Substitutions in a nanobody against a Pedobacter antarcticus HMA domain

The target is an HMA domain-containing protein from Pedobacter antarcticus, possibly a single domain of it: MAPLENIETLSLPVLGMTCAACAGSVESIIGSQPGVNKAEVNYATQSVKILFRPDQVQPTTFQKAVQSIGYDLILDTESGKEKQSP

The starting binder is a 119-residue nanobody: QVQLQESGGGLVQAGGSLRLSCAASGSISSFSMMGWYRQAPGKLRELVAAIFSGGGTAYADSVKGRFTISRDNAKNTVYLQMNSLKAEDTAVYYCNAARIRDSEQYKYWGQGTQVTVSS

A model of the two together, with the target as the first chain:
Amino acid sequence: MAPLENIETLSLPVLGMTCAACAGSVESIIGSQPGVNKAEVNYATQSVKILFRPDQVQPTTFQKAVQSIGYDLILDTESGKEKQSP
Amino acid sequence: QVQLQESGGGLVQAGGSLRLSCAASGSISSFSMMGWYRQAPGKLRELVAAIFSGGGTAYADSVKGRFTISRDNAKNTVYLQMNSLKAEDTAVYYCNAARIRDSEQYKYWGQGTQVTVSS
């Protein structure tokens, strides 16, 4: 049925993204993954919003992709410890 | 509208080398990223290497030091030089390109080329 596109949305922190051009690389490498509909970086908040099909791709794939270009993607976004960074 | 044509796959002995080519139907400078994915039987398609419009590159950990991605803007072609090949490199290799315009993402795929590494 129509809503069975099974699209999930995640917003995850990206570490090490020190320039606006880096945002494009992050968007491209995540967005190129099979099963990803869209990846949109918000440079001001240092995060990426990913629309994807969880039956085709897993967040660990996004993390590996971001790490391969020299940054990190934090998969545990609801941890209080992550939010308590000074 | 965008067409990617892969070539250079085949059968190669372990320890050998192979060079894949991916020719684009238009200027490769219009893409934010070009790269290679691979898929082995029963596995998900995984990123192997990427080259970005700014010249930066990325590699999967399993291929670092053995594979090199490069591009030739005059020929609108991206290459993957694969050295020291191992049996686990056996897969169908897909050329991929991505374009970002106004926060919209477009991605394009080739048909794939088989790489088989024999012992």

Numbering is sequential along each chain and follows no antibody scheme. All structures and binding changes here are computed, and none has been checked by measurement.

The nanobody sits across the target's helix from S25 to S32. Binder M33 (CDR1) and L47 (framework) rest on this helix, while CDR2 reaches a second helix at target S68 and I69. Framework residues Y37, R45 and W109 gather around target P34 in the loop after the first helix, and CDR3 hydrogen-bonds to the strand that follows. Each mutant is made from the baseline, the best design so far, and compared with it.

1. In F52Y+S103T, the original F52 (CDR2) packs against target S25, I29 and I69, and S103 (CDR3) grazes target K38 and E40. The prediction is a regression from the baseline. No reliable pose emerges. A tyrosine hydroxyl may sit poorly among the isoleucines, but the two substitutions cannot be separated.

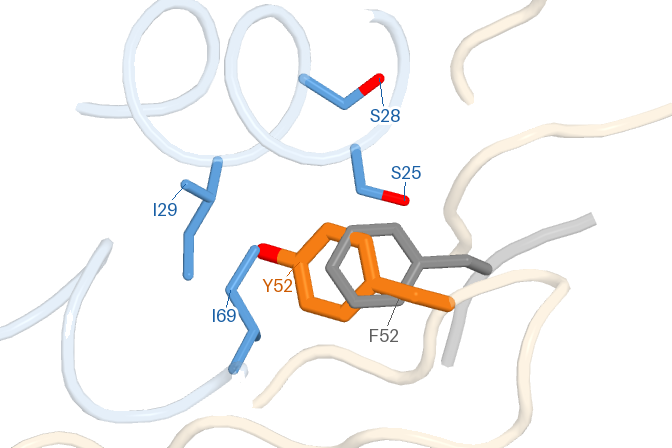
F52Y is shown near target S25, S28, I29 and I69, with the old side chain gray, the new one orange and target residues blue. The close-ups each come from a single predicted structure, whose polar contacts are dashed; the description keeps to bonds found in a majority of the models.

2. A58V enlarges a CDR2 alanine that lies against target S68 and I69. The variant is dropped, with weaker predicted binding. Its placement is uncertain, though a branched side chain plausibly crowds the second helix.

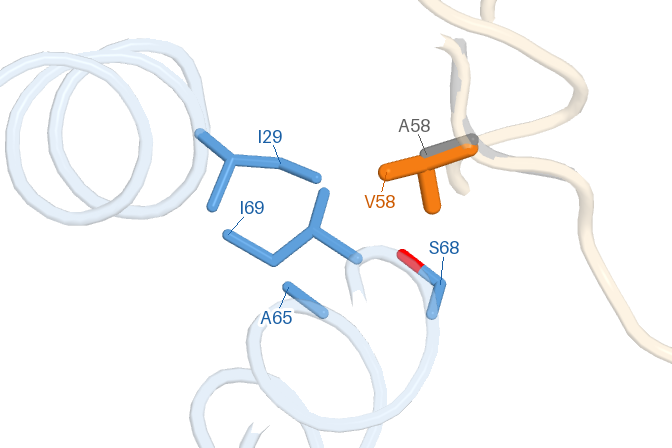
A58V is laid onto the earlier pose beside target I29, A65, S68 and I69.

3. S103G+Q105H alters CDR3, where S103 skims target K38 and E40, and Q105 packs on target A39 and hydrogen-bonds to the E27 and A39 backbone. Per the model, binding moves upward, making this the baseline. H105 keeps the A39 bond and packs on target E27, K38 and A39, while binder F52 adds target S28. The flat ring may cover the strand better, or glycine may relax the loop.

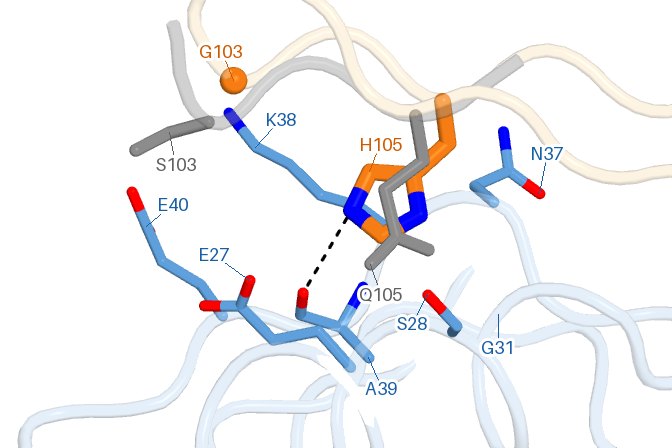
Q105H and S103G are shown with target E27, K38, A39 and E40.

4. F52M replaces the ring now touching target S25, S28, I29 and I69. The model expects binding to fall sharply, and finds no dependable pose. Methionine is also hydrophobic, so the ring's broad, rigid shape probably matters.

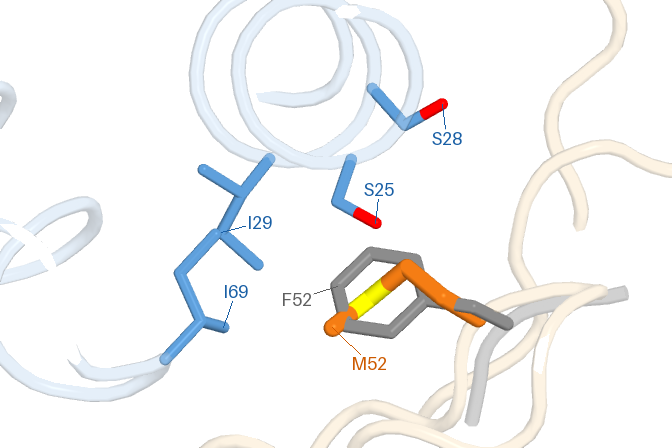
F52M is shown with target S25, S28, I29 and I69.

5. M33I changes a residue resting on target S28, I29 and S32. Put simply, the binder is predicted to stick about as before, and the baseline stands. I33 keeps S28 and I29, while binder A98 picks up target S32. Other CDR3 contacts come and go, perhaps cancelling out.

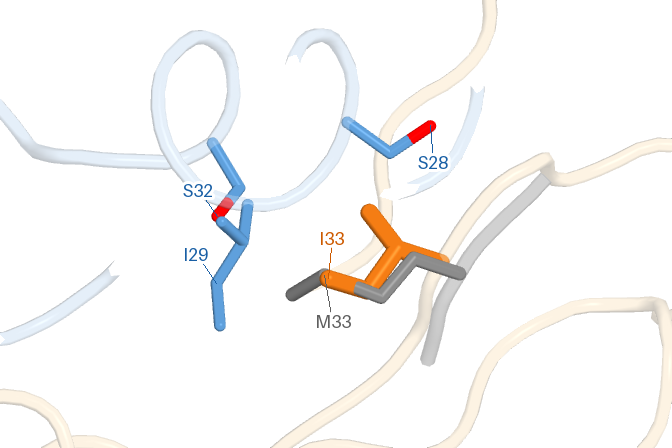
M33I is shown with target S28, I29 and S32.

6. S32D replaces the binder's CDR1 serine, which hydrogen-bonds to target S28. The calculation gives essentially no change, so serine stays. Aspartate only brushes S28, suggesting that the bond contributes little.

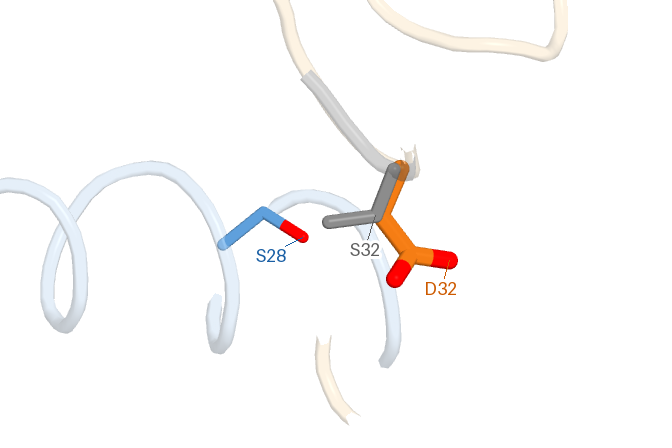
Binder S32D is shown beside target S28.

7. A98L+R101E changes two CDR3 residues: A98 scarcely reaches target S32, and R101 has no lasting target contact. This variant is a keeper, predicted to bind better, and becomes the baseline. L98 packs on target S28 and G31, and binder E104 gains a salt bridge to target K38, although binder M33, A58 and I100 lose some packing. Leucine probably fills space over the helix, where glycine leaves room. E101 makes no steady contact but could help indirectly.

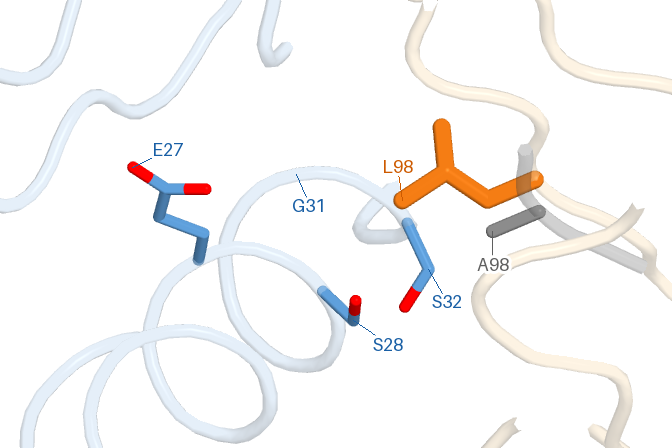
A98L is shown with target E27, S28, G31 and S32.

8. F52L+A58S changes both the ring spanning the two helices and the alanine on target S68. Modelled binding moves steeply downward. S58 hydrogen-bonds to S68, but L52 retains only target S25, and binder M33 loses target S28. Leucine seems too small to bridge I29 and I69.

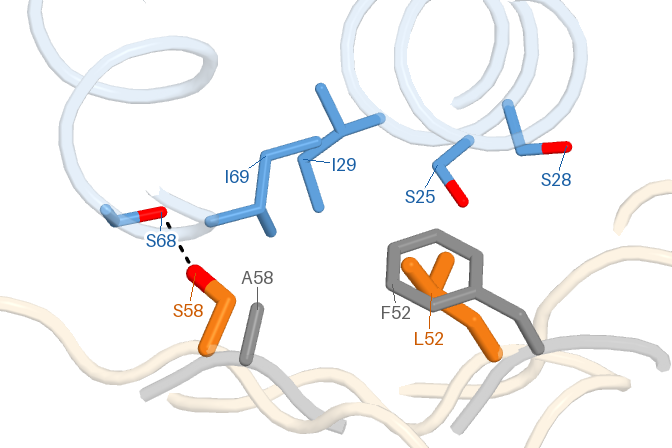
F52L and A58S are shown with target S25, S28, I29, S68 and I69.

9. N96Y+H105Q enlarges N96, which grazes target S32, and restores glutamine where H105 packs on target G31, K38 and A39 and bonds to the A39 backbone. Binding is expected to fall greatly, with no trustworthy pose. The starting design accommodates glutamine, so crowding by tyrosine is a reasonable suspicion, though losing histidine may also count.

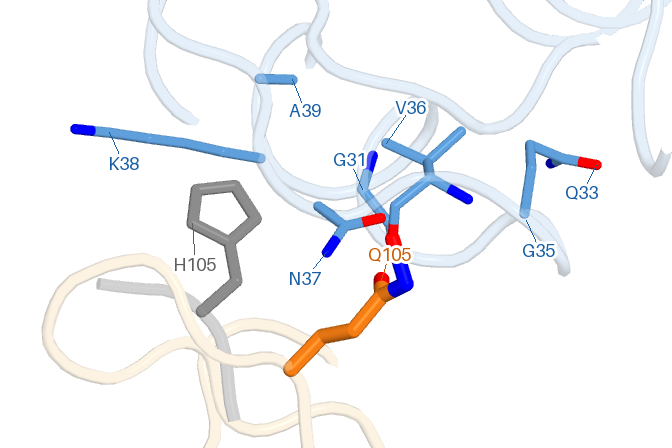
H105Q is shown with target G31, N37, K38 and A39.

10. I100T changes a CDR3 residue now only lightly touching target E27 and S28. The mutant is predicted to stick less tightly. T100 has no steady contact, the salt bridge from binder E104 to target K38 disappears, and binder H105 stops packing on target A39. Isoleucine may support the loop's shape, which would let it matter despite touching so little.

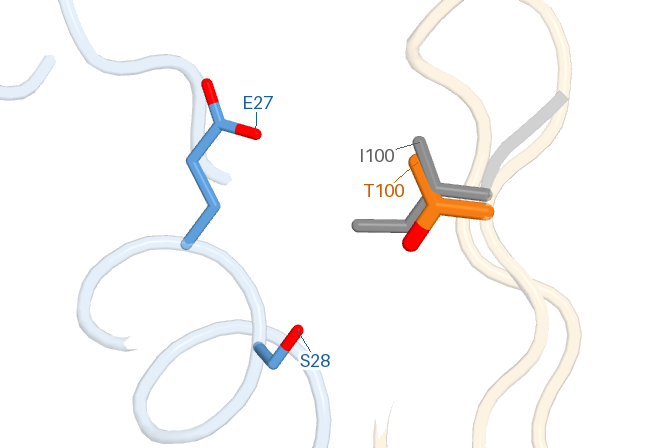
I100T is shown with target E27 and S28.

11. I100Y+K107R alters that same isoleucine along with K107, which packs on target S32 and hydrogen-bonds to the Q33 and V36 backbone. The computed result is a large regression, without a credible pose. Arginine keeps the charge, but its wide tip may not fit where lysine's compact amine does. Tyrosine could equally disturb CDR3.

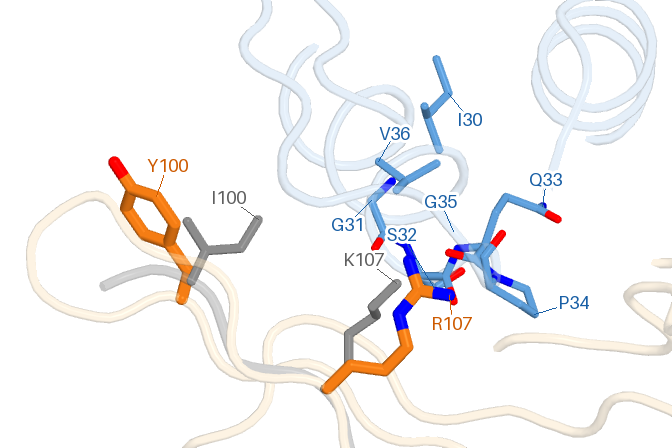
K107R and I100Y are laid onto the earlier pose near target G31, S32, Q33 and V36.

12. A58S+G103E replaces the alanine against target S68 and the glycine whose backbone now bonds to target K38. This variant is dropped for weaker predicted binding. S58 again bonds to S68 and E103 keeps the backbone bond, with no new salt bridge, so the contacts do not explain the loss. It is milder than in mutant 8, which points to F52L for the extra damage there.

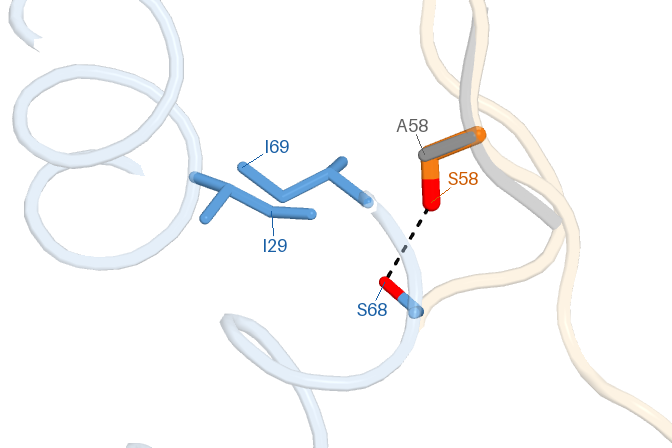
A58S is shown with target I29, S68 and I69.

13. M33I returns on a baseline containing L98 and E101, in which M33 touches target S28 and S32 but no longer I29. Per the model, binding moves upward, and this becomes the baseline. I33 packs on S28 and I29, binder L98 gains target S32, and binder K107 adds a bond to the target G31 backbone, though H105 loses its packing there. The shorter isoleucine may leave S32 to leucine, which would explain why a substitution that was neutral in mutant 5 helps here.

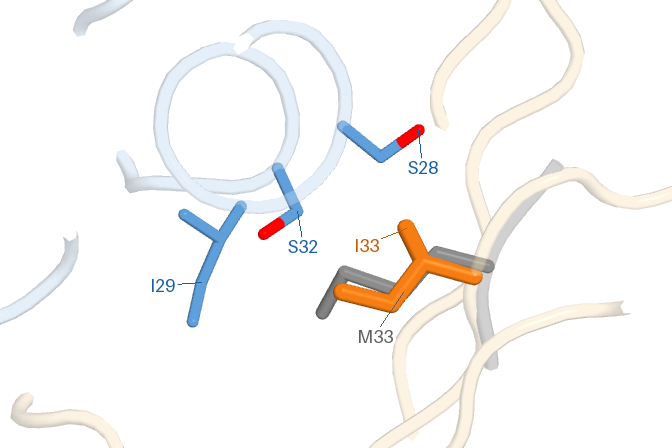
M33I is shown with target S28, I29 and S32.

14. S32W+A58L enlarges binder S32, bonded to target S28, and A58, now in light contact with target I29, S68 and I69. The model expects binding to fall a long way and cannot settle on a pose. Either bulky residue could obstruct docking, and crowding at 58 would agree with the valine result.

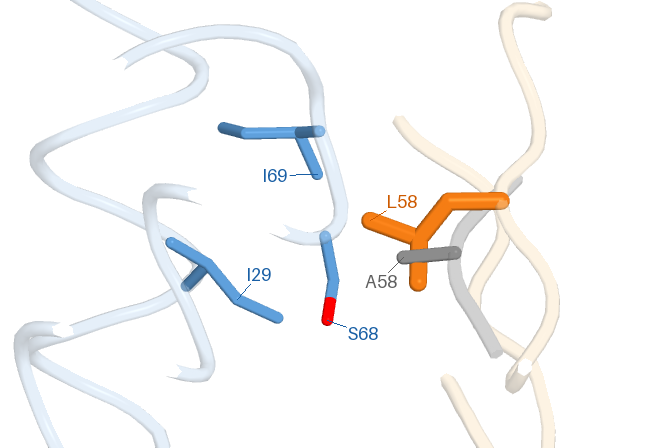
A58L is shown with target I29, S68 and I69.

15. I33R+A58Y replaces the isoleucine on target S28 and I29, together with the same alanine. The binder is predicted to stick far less tightly, and its position is unresolved. Burying a charge against I29 is probably costly, and tyrosine may be too large beside the second helix.

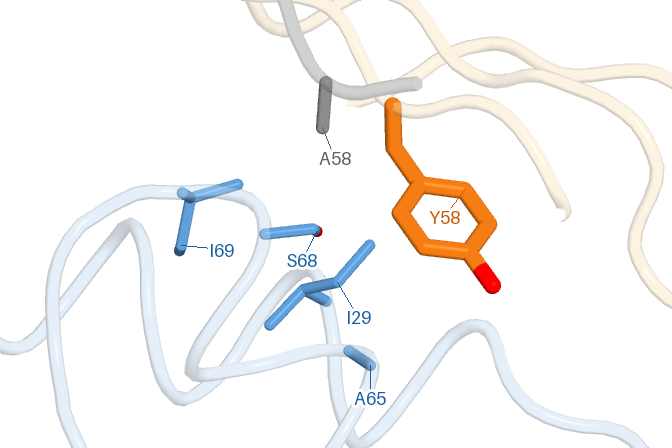
A58Y is shown with target I29, A65, S68 and I69.

16. F52Y+I100D changes the ring on target S25, S28, I29 and I69, and the isoleucine skimming target E27 and S28. The prediction is a severe regression, with no convincing pose. The hydroxyl is again suspect, although F52Y is never tested alone, and aspartate could repel E27 or unsettle CDR3.

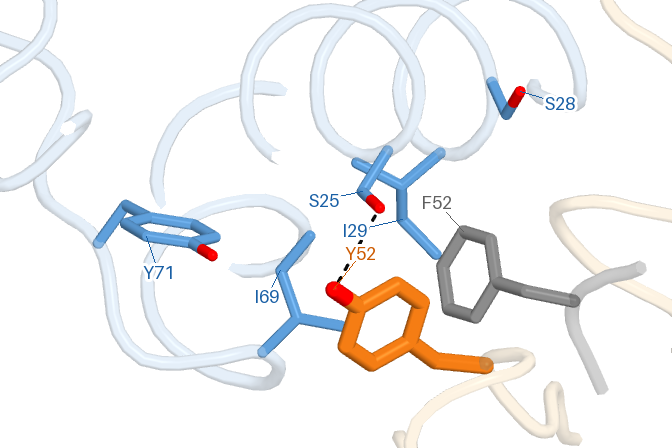
F52Y is shown with target S25, S28, I29, I69 and Y71.

The best design overall is mutant 13, which carries M33I+A98L+R101E+S103G+Q105H: QVQLQESGGGLVQAGGSLRLSCAASGSISSFSIMGWYRQAPGKLRELVAAIFSGGGTAYADSVKGRFTISRDNAKNTVYLQMNSLKAEDTAVYYCNALRIEDGEHYKYWGQGTQVTVSS

It is predicted to bind far better than the start, with moderate confidence in the modelled interface.

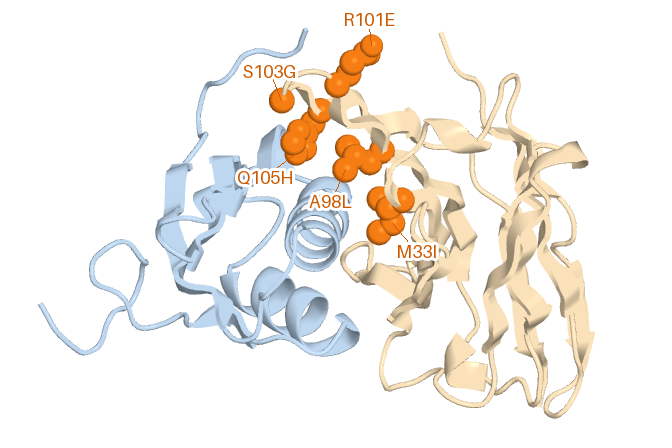
The final complex has the target in pale blue, the binder in pale orange and the side chains that differ from the start as orange spheres.

The predictions favor close hydrophobic cover of the target's first helix. Binder F52 spans target I29 and I69, L47 rests on I29, and I33 works best alongside L98, which covers target S28, G31 and S32. Around target P34, binder Y37, R45 and W109 persist, although none is varied. The adjoining loop and strand appear to suit polar partners: binder K107 for the backbone of G31, Q33 and V36, H105 for the A39 backbone, and E104 for the charge on K38. G103 and E101 belong to the favored design, but their separate contributions are unknown.

The predictions also favor keeping alanine at binder position 58 and isoleucine at 100, and disfavor every tested replacement of F52. Bulky residues at binder positions 32 and 96, and arginine at 33 or 107, call for caution, though each appears only in a double mutant.